User: My target is a HEPN domain-containing protein from Larkinella, possibly just one domain of it, and I have an 80-residue minibinder.

Target: MFESIRSYFRLNRLAKAIYEAQQNQYPTFVQAAQACHKLIRKTRKDYSIVKHQQDEVYWVVRAKSAKALAQEGHTIL

Starting binder: SINDELEALEPELADTFERHASRLSPESKDVVFPFAIALYDIVYNATDDDVSDDDKRRIKSLATELVRQFATLIRALAAQ

Folding the sequences together gives this model.
């Protein structure tokens, strides 16, 4: 039941962010930082490291995706 | 910033839809909901750092007008 279009907007941007995060997942901060640095140098685009709120999982994602993940409780490092 | 201005269109769009939603028939919701989703997607994609500031300003101008047109459409459908 989608009586709130705001919920749809939130879910849509979260789904996009999760899809990206799964492509750039690392078990340690050091590995994520190295990957993030390489991606910024290679693509010249803004990337952020996001730590999963509960698991020892680190994501390297574009800034918009990082913001969407932070809205769900994950931590931008 | 221009991204902040673009992002402000999202709650404006949502408020407009929600203001009239209870008066819309299911058939009317089937018309307006995809329009709102498409407009939201345009605005959200425009905030990407790959999009130049000039393009962002042009998109904001167009999206602002489309939100206005959306409000006109949803009011007309709510009045049926």
């Amino acid at each position: 039941m989608f009586e709130s279009i705001r919920s749809y907007f939130r879910l849509n941007r979260l789904a996009k962010a999760i899809y990206e995060a799964q492509q750039n997942q690392y078990p340690t901060f050091v590995q994520a930082a190295q990957a993030c640095h390489k991606l910024i140098r290679k693509t010249r685009k803004d990337y952020s490291i996001v730590k999963h709120q509960q698991d020892e999982v680190y994501w390297v994602v574009r800034a918009k995706s990082a913001k969407a993940l932070a809205q769900e409780g994950h931590t931008i490092l | 910033s221009i991204n902040d201005e673009l992002e402000a269109l999202e709650p404006e769009l949502a408020d407009t839809f929600e203001r009239h939603a209870s008066r819309l028939s299911p058939e009317s919701k089937d018309v307006v909901f995809p329009f709102a989703i498409a407009l939201y997607d345009i605005v959200y994609n425009a905030t990407d750092d790959d999009v130049s500031d000039d393009d962002k300003r042009r998109i904001k101008s167009l999206a602002t007008e489309l939100v206005r047109q959306f409000a006109t459409l949803i009011r007309a459908l709510a009045a049926q």

What is the site like?

Expert: It is mostly helical, with a hydrophobic patch at the target's Ile5, Tyr8 and Phe9 and many basic residues: Arg6, Arg13, Lys16, Lys45, Arg62, Lys64 and Lys67. All structures and binding outcomes here are computer predictions, not measurements.

User: Binder Glu10 rests on target Phe9. Binder Tyr44 lies against target Arg13, Lys16 and Lys64, with a backbone hydrogen bond to Lys64. What do E10V and Y44Q do together?

Expert: They are predicted to diminish binding. The variant has no reliable pose, so its contacts are unknown, but losing an acid and a broad ring may both matter on this basic surface.

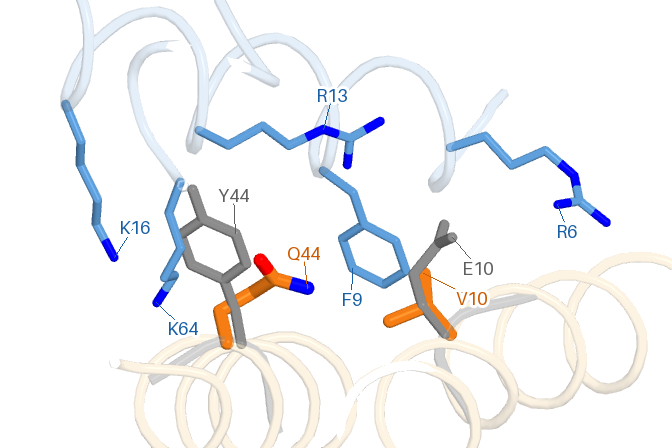
Y44Q and E10V overlaid on the earlier pose near target Phe9, Arg13 and Lys64, with old side chains gray, new ones orange and target residues blue. Throughout, dashed lines are the polar contacts of just the one model drawn; a bond that most other predictions lack is treated as absent in the text.

User: Binder Ile37 touches target Tyr8 and Phe9. What about I37V?

Expert: The ranking is essentially unchanged, and the starting design stays. The shorter valine keeps Tyr8 but loses Phe9, suggesting that this contact is dispensable.

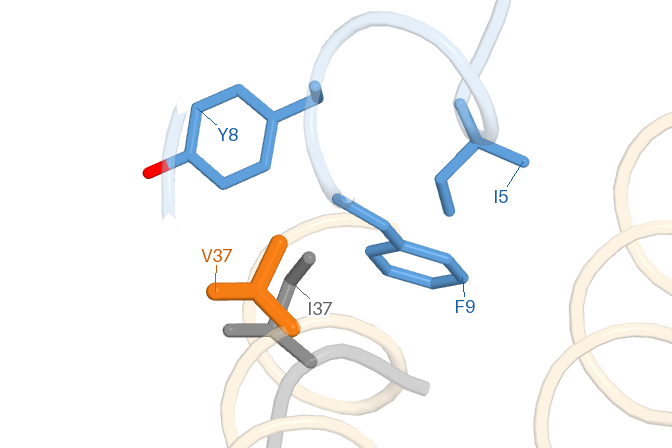
I37V beside target Ile5, Tyr8 and Phe9.

User: And A14Q with D50K? Binder Ala14 sits against target Arg6, and binder Asp50 forms a salt bridge with target Lys45.

Expert: This variant ranks lower and cannot be placed with confidence. Glutamine may crowd a tight spot, while lysine probably repels the former salt-bridge partner.

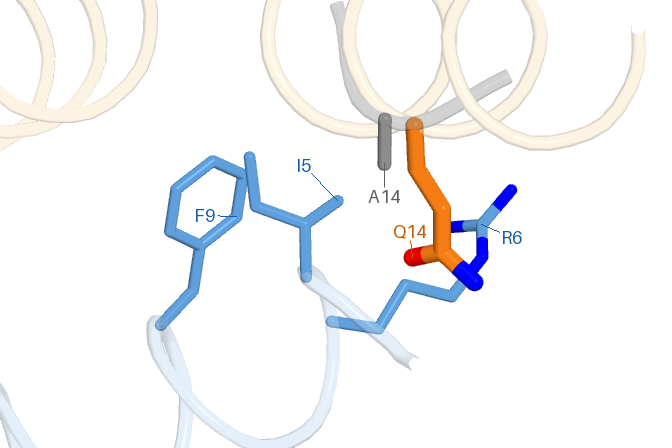
A14Q overlaid on the earlier pose near target Ile5, Arg6 and Phe9.

User: Binder Glu10 and Leu13 both touch target Phe9, and binder Asp49 pairs with target Arg62. How do E10F, L13M and D49T fare?

Expert: They are predicted to destabilize the complex. No dependable pose emerges. Removing two acids may weaken attraction to the site, though no single mutation can be blamed.

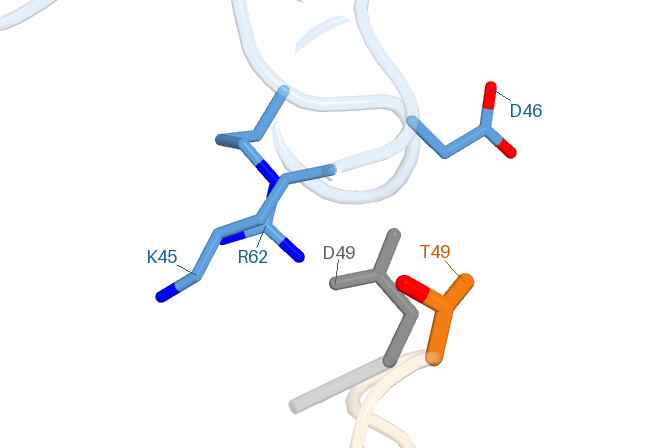
D49T near target Lys45, Asp46 and Arg62.

User: What about F17H, E18D and F33W? Binder Phe17 touches target Ile5, and binder Phe33 touches target Ile5 and Tyr8. Binder Glu18 hydrogen-bonds to target Ser4 and forms a salt bridge with target Arg6.

Expert: Together they are predicted to boost binding, making this the best design so far. His17 and Trp33 keep their predecessors' partners. Asp18 gives up the salt bridge, rests against Ser4 and hydrogen-bonds to the Ile5 backbone, while binder Ala14 gains target Phe9. A short acid suits the exposed backbone amides at the start of a helix, which may help here, but the mutations share the credit.

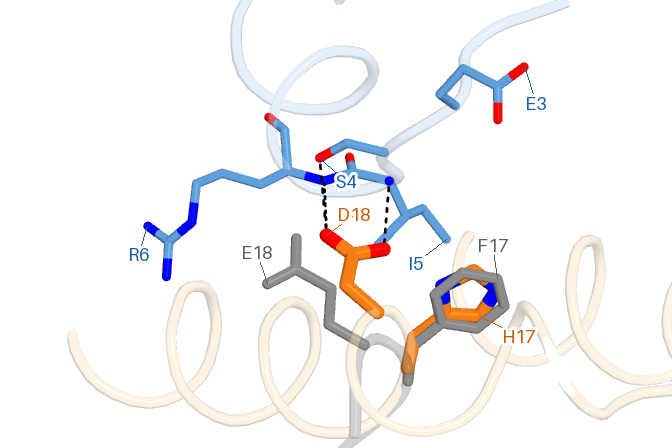
E18D and F17H beside target Ser4, Ile5 and Arg6.

User: From there, consider E10L, Y44W and D50S. Binder Glu10 now meets target Phe9 and Arg13, binder Tyr44 meets target Arg13 and Lys64, and binder Asp50 bridges target Lys45 and Arg62.

Expert: The variant ranks far lower, with no trustworthy pose. Leucine and serine cannot make the acids' salt bridges, and tryptophan may be too bulky.

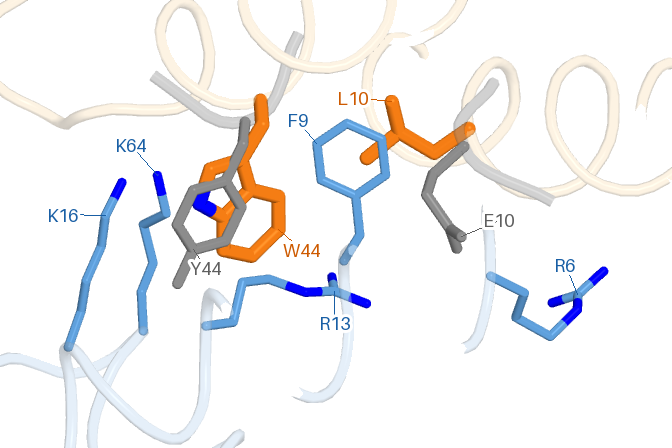
Y44W and E10L near target Phe9, Arg13 and Lys64.

User: What if I37V comes with N45E? Binder Ile37 now touches only target Tyr8, and binder Asn45 grazes target Lys64.

Expert: This pair is predicted to stabilize the complex and is carried forward. Both positions keep the same contacts, while binder Trp33 gains target Phe2 and Ser4, and binder Tyr40 gains target Asn12. Extra negative charge is a plausible cause, since I37V alone is neutral, although that comparison uses the starting design.

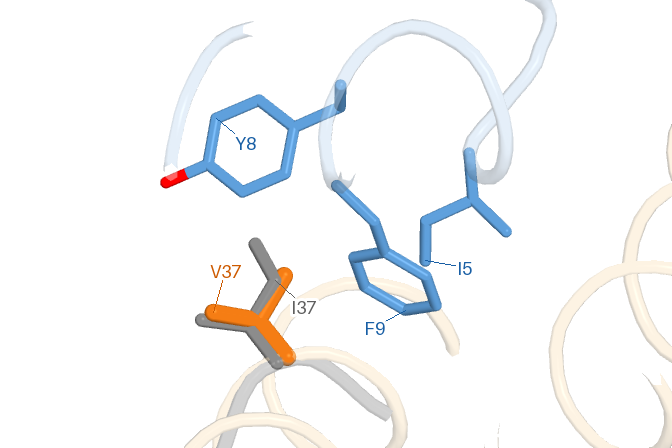
I37V with target Ile5, Tyr8 and Phe9.

User: Binder Lys29, on the second helix, has no lasting target contact. What does K29I do?

Expert: It ranks lower. Isoleucine finds no steady partner either, and binder Tyr40 gains target Arg13, so the contacts do not explain the drop.

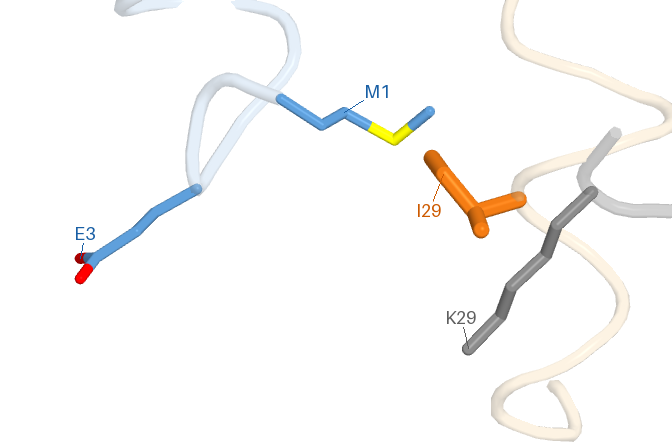
K29I with target Met1 and Glu3.

User: How about D41F and Y44F? Binder Asp41 forms a salt bridge with target Lys16, and binder Tyr44 lies on target Arg13 and Lys64.

Expert: They are predicted to diminish binding. Phe44 keeps tyrosine's contacts and adds Lys16, while Phe41 settles against target Asn12. The lost salt bridge seems the likelier cost, though the missing hydroxyl could contribute.

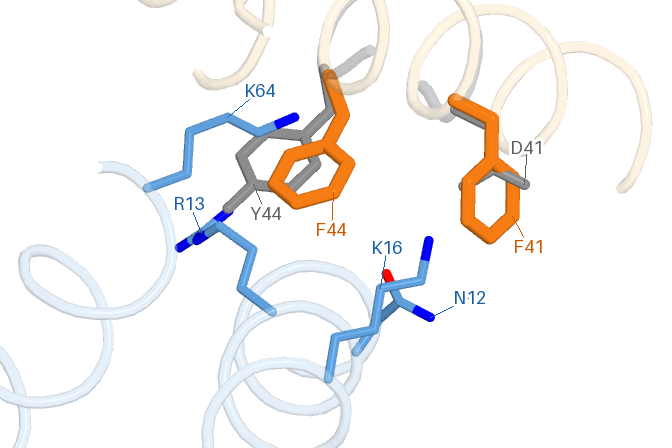
Y44F and D41F among target Asn12, Arg13, Lys16 and Lys64.

User: Binder Tyr40 covers target Phe9 and Asn12 and hydrogen-bonds to the Phe9 backbone. Binder Arg68 has no regular target partner. What happens with Y40G and R68E?

Expert: The result ranks lower. Gly40 hardly reaches Phe9, and Glu68 stays unengaged. Binder Asp18 trades its hold on target Ser4 and the Ile5 backbone for a salt bridge with target Arg6, suggesting that the binder shifts without the ring.

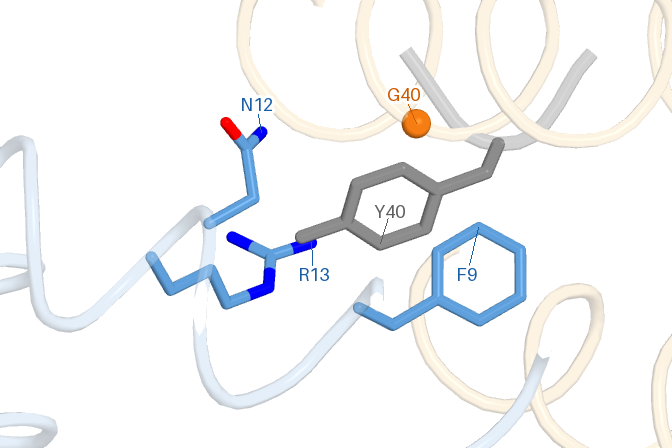
Y40G beside target Phe9, Asn12 and Arg13.

User: And L13V, where binder Leu13 leans on target Phe9?

Expert: That mutation is predicted to destabilize the complex. Valine still touches Phe9, but binder Trp33 loses target Phe2, even as binder Tyr40 gains contacts. Leucine's longer reach and greater preference for helices may matter.

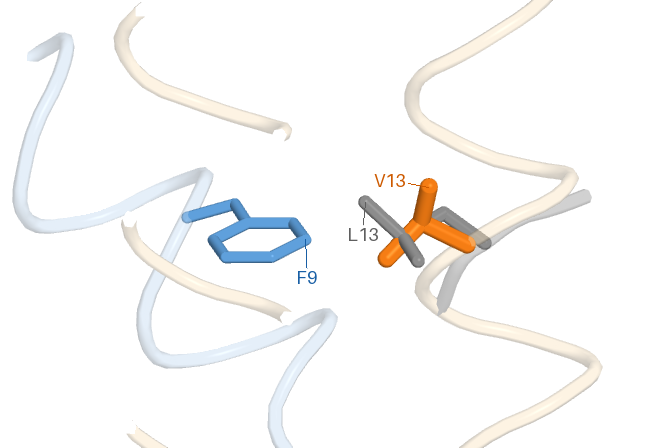
L13V next to target Phe9.

User: Binder Ala14 nestles against target Arg6 and Phe9, while binder Asp48 skims target Arg62 and Lys64. What of A14V with D48N?

Expert: It ranks lower than the best design so far. Val14 adds target Ile5 and Asn48 hydrogen-bonds to Lys64, but binder Asp18 loses its hydrogen bonds to the backbone of target Ile5 and Arg6. Valine may wedge the helices apart, and the lost charge may also count.

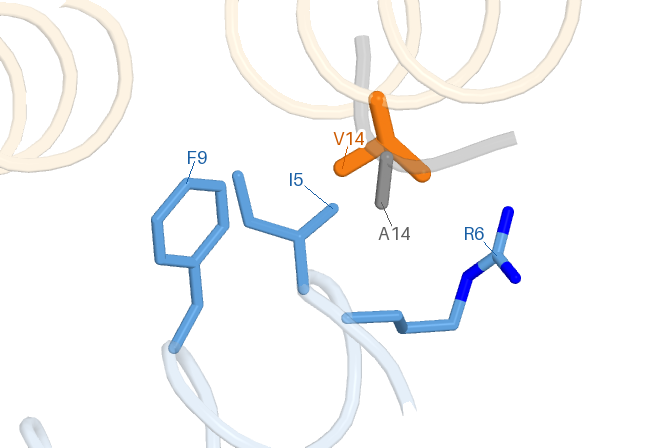
A14V against target Ile5, Arg6 and Phe9.

User: What about A36L and E45R? Binder Ala36 only brushes target Ile5 and Phe9, as binder Glu45 does target Lys64.

Expert: They are predicted to diminish binding sharply, leaving the pose uncertain. There may be no room for leucine, and arginine brings positive charge toward the target's lysines.

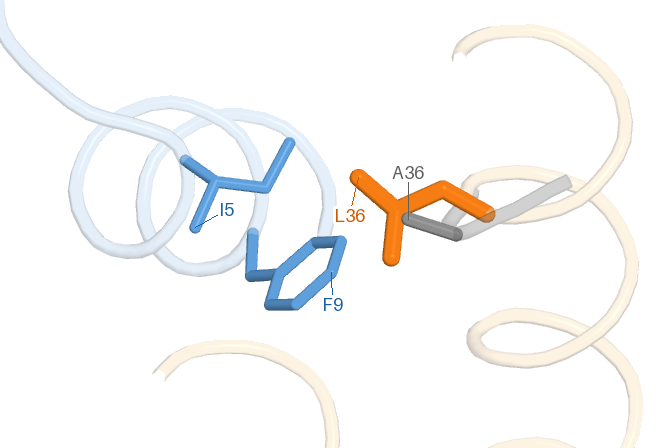
A36L near target Ile5 and Phe9.

User: Consider E10S, D18Q and Y44D. Binder Glu10 touches target Phe9, binder Asp18 holds the backbone of target Ile5 and Arg6, and binder Tyr44 meets target Arg13 and Lys64.

Expert: This combination ranks much lower and has no convincing pose. It probably weakens several anchors at once, and an acid at position 44 does not make up for them.

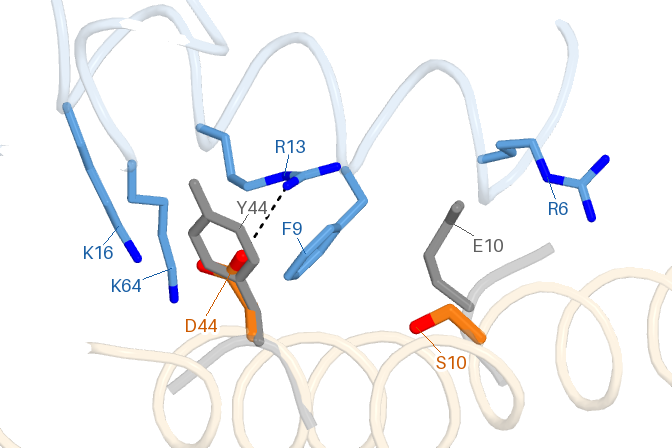
Y44D and E10S near target Phe9, Arg13 and Lys64.

User: Binder Pro11, in the first helix, makes no consistent target contact. How does P11S fare?

Expert: It is predicted to boost binding and gives the best design so far. Ser11 hydrogen-bonds to target Arg6 through both backbone and side chain. Binder Tyr40 adds a hydrogen bond to target Asn12 and contact with target Arg13, and binder Asp50 settles against target Lys45. The new bonds probably help, and removing proline may relax the helix.

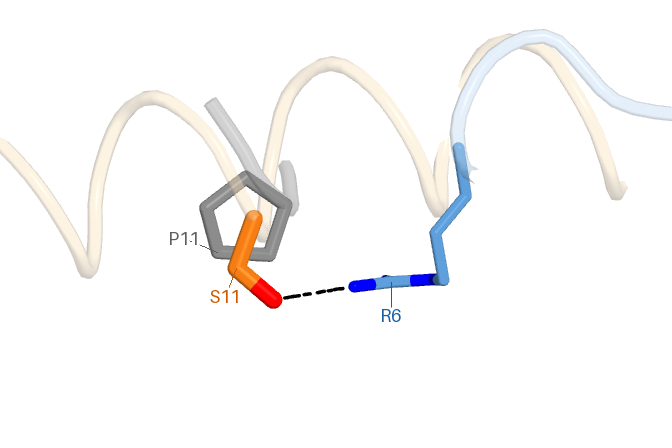
P11S beside target Arg6.

User: In that design, binder Glu7 and Glu45 form salt bridges with target Lys67 and Lys16, respectively. What do E7D and E45F do?

Expert: They are predicted to destabilize the complex. Asp7 keeps its bridge, but Phe45 merely grazes target Lys64, and binder Asp18 loses its bond to the target's Arg6 backbone. Losing the Lys16 pairing is a plausible cause, though the shorter Asp7 may also matter.

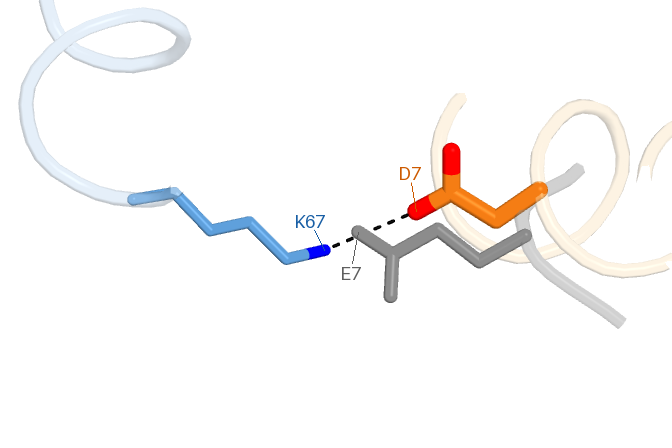
E7D beside target Lys67.

User: And A14G, A36L and D49Y? Binder Ala14 touches target Arg6 and Phe9, and binder Ala36 skims target Ile5 and Phe9. Binder Asp49 pairs with target Arg62 but lies near the like-charged target Asp46.

Expert: The variant ranks far lower, without a reliable pose. Glycine may loosen the helix, and tyrosine gives up a salt bridge. Both variants containing A36L drop steeply, which hints at crowding without proving it.

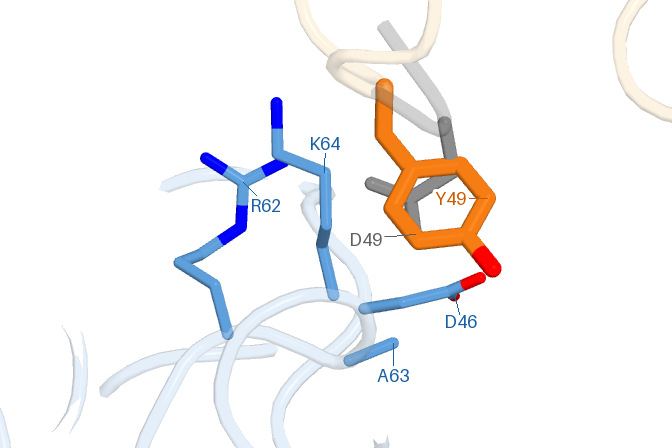
D49Y near target Asp46, Arg62 and Lys64.

User: What about E7K, D18Y and E45P? Binder Glu7 and Glu45 pair with target Lys67 and Lys16, and binder Asp18 bonds to the backbone of target Ile5 and Arg6.

Expert: These are predicted to destabilize the complex severely, and the binder's placement is unresolved. Charge reversal, a bulky ring replacing a short acid, and proline in a helix could each contribute.

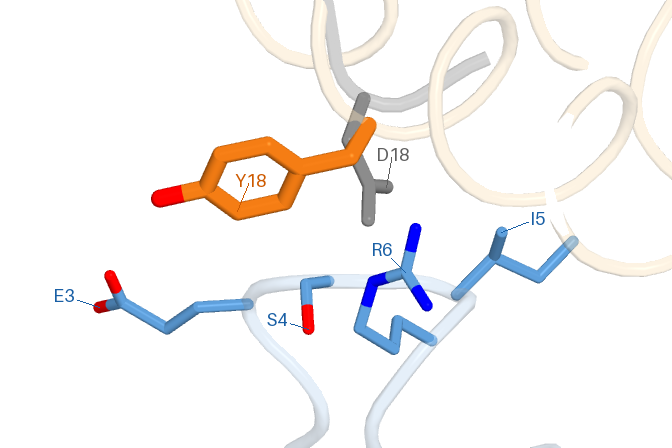
D18Y overlaid on the earlier pose near target Ser4, Ile5 and Arg6.

User: Which design is best overall?

Expert: The one carrying P11S, F17H, E18D, F33W, I37V and N45E. It ranks far higher than the start, and its predicted interface is confident.

Final binder: SINDELEALESELADTHDRHASRLSPESKDVVWPFAVALYDIVYEATDDDVSDDDKRRIKSLATELVRQFATLIRALAAQ

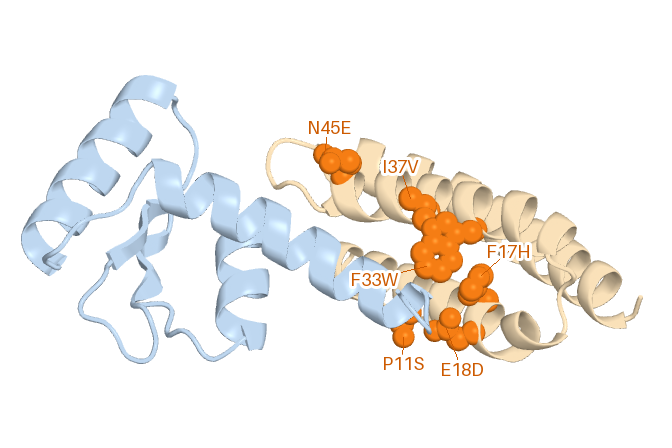
The final complex, with the target pale blue, the binder pale orange and side chains that differ from the start as orange spheres.

User: So what does this target want from a binder?

Expert: The predictions favor a snug central patch surrounded by acids. On the binder, His17 and Trp33 cover target Ile5, Trp33 and Val37 meet target Tyr8, and Leu13, a small Ala14 and Tyr40 surround target Phe9. The ring of binder Tyr44 lies along target Arg13 and Lys64.

Short polar side chains are favored near the target's N-terminus, where binder Ser11 bonds to target Arg6 and binder Asp18 to the target backbone. The binder's acids at 7, 10 and 15 pair with target Lys67, Arg13 and Arg6, those at 41 and 45 with target Lys16, and those at 49 and 50 with the target's Arg62 and Lys45 patch.

The predictions disfavor removing or reversing these charges, adding bulk at binder positions 14, 18 or 36, and stripping the rings from 40 or 44, although that evidence comes from combined mutations. L13V and K29I each rank lower on their own, so leucine and lysine are favored there.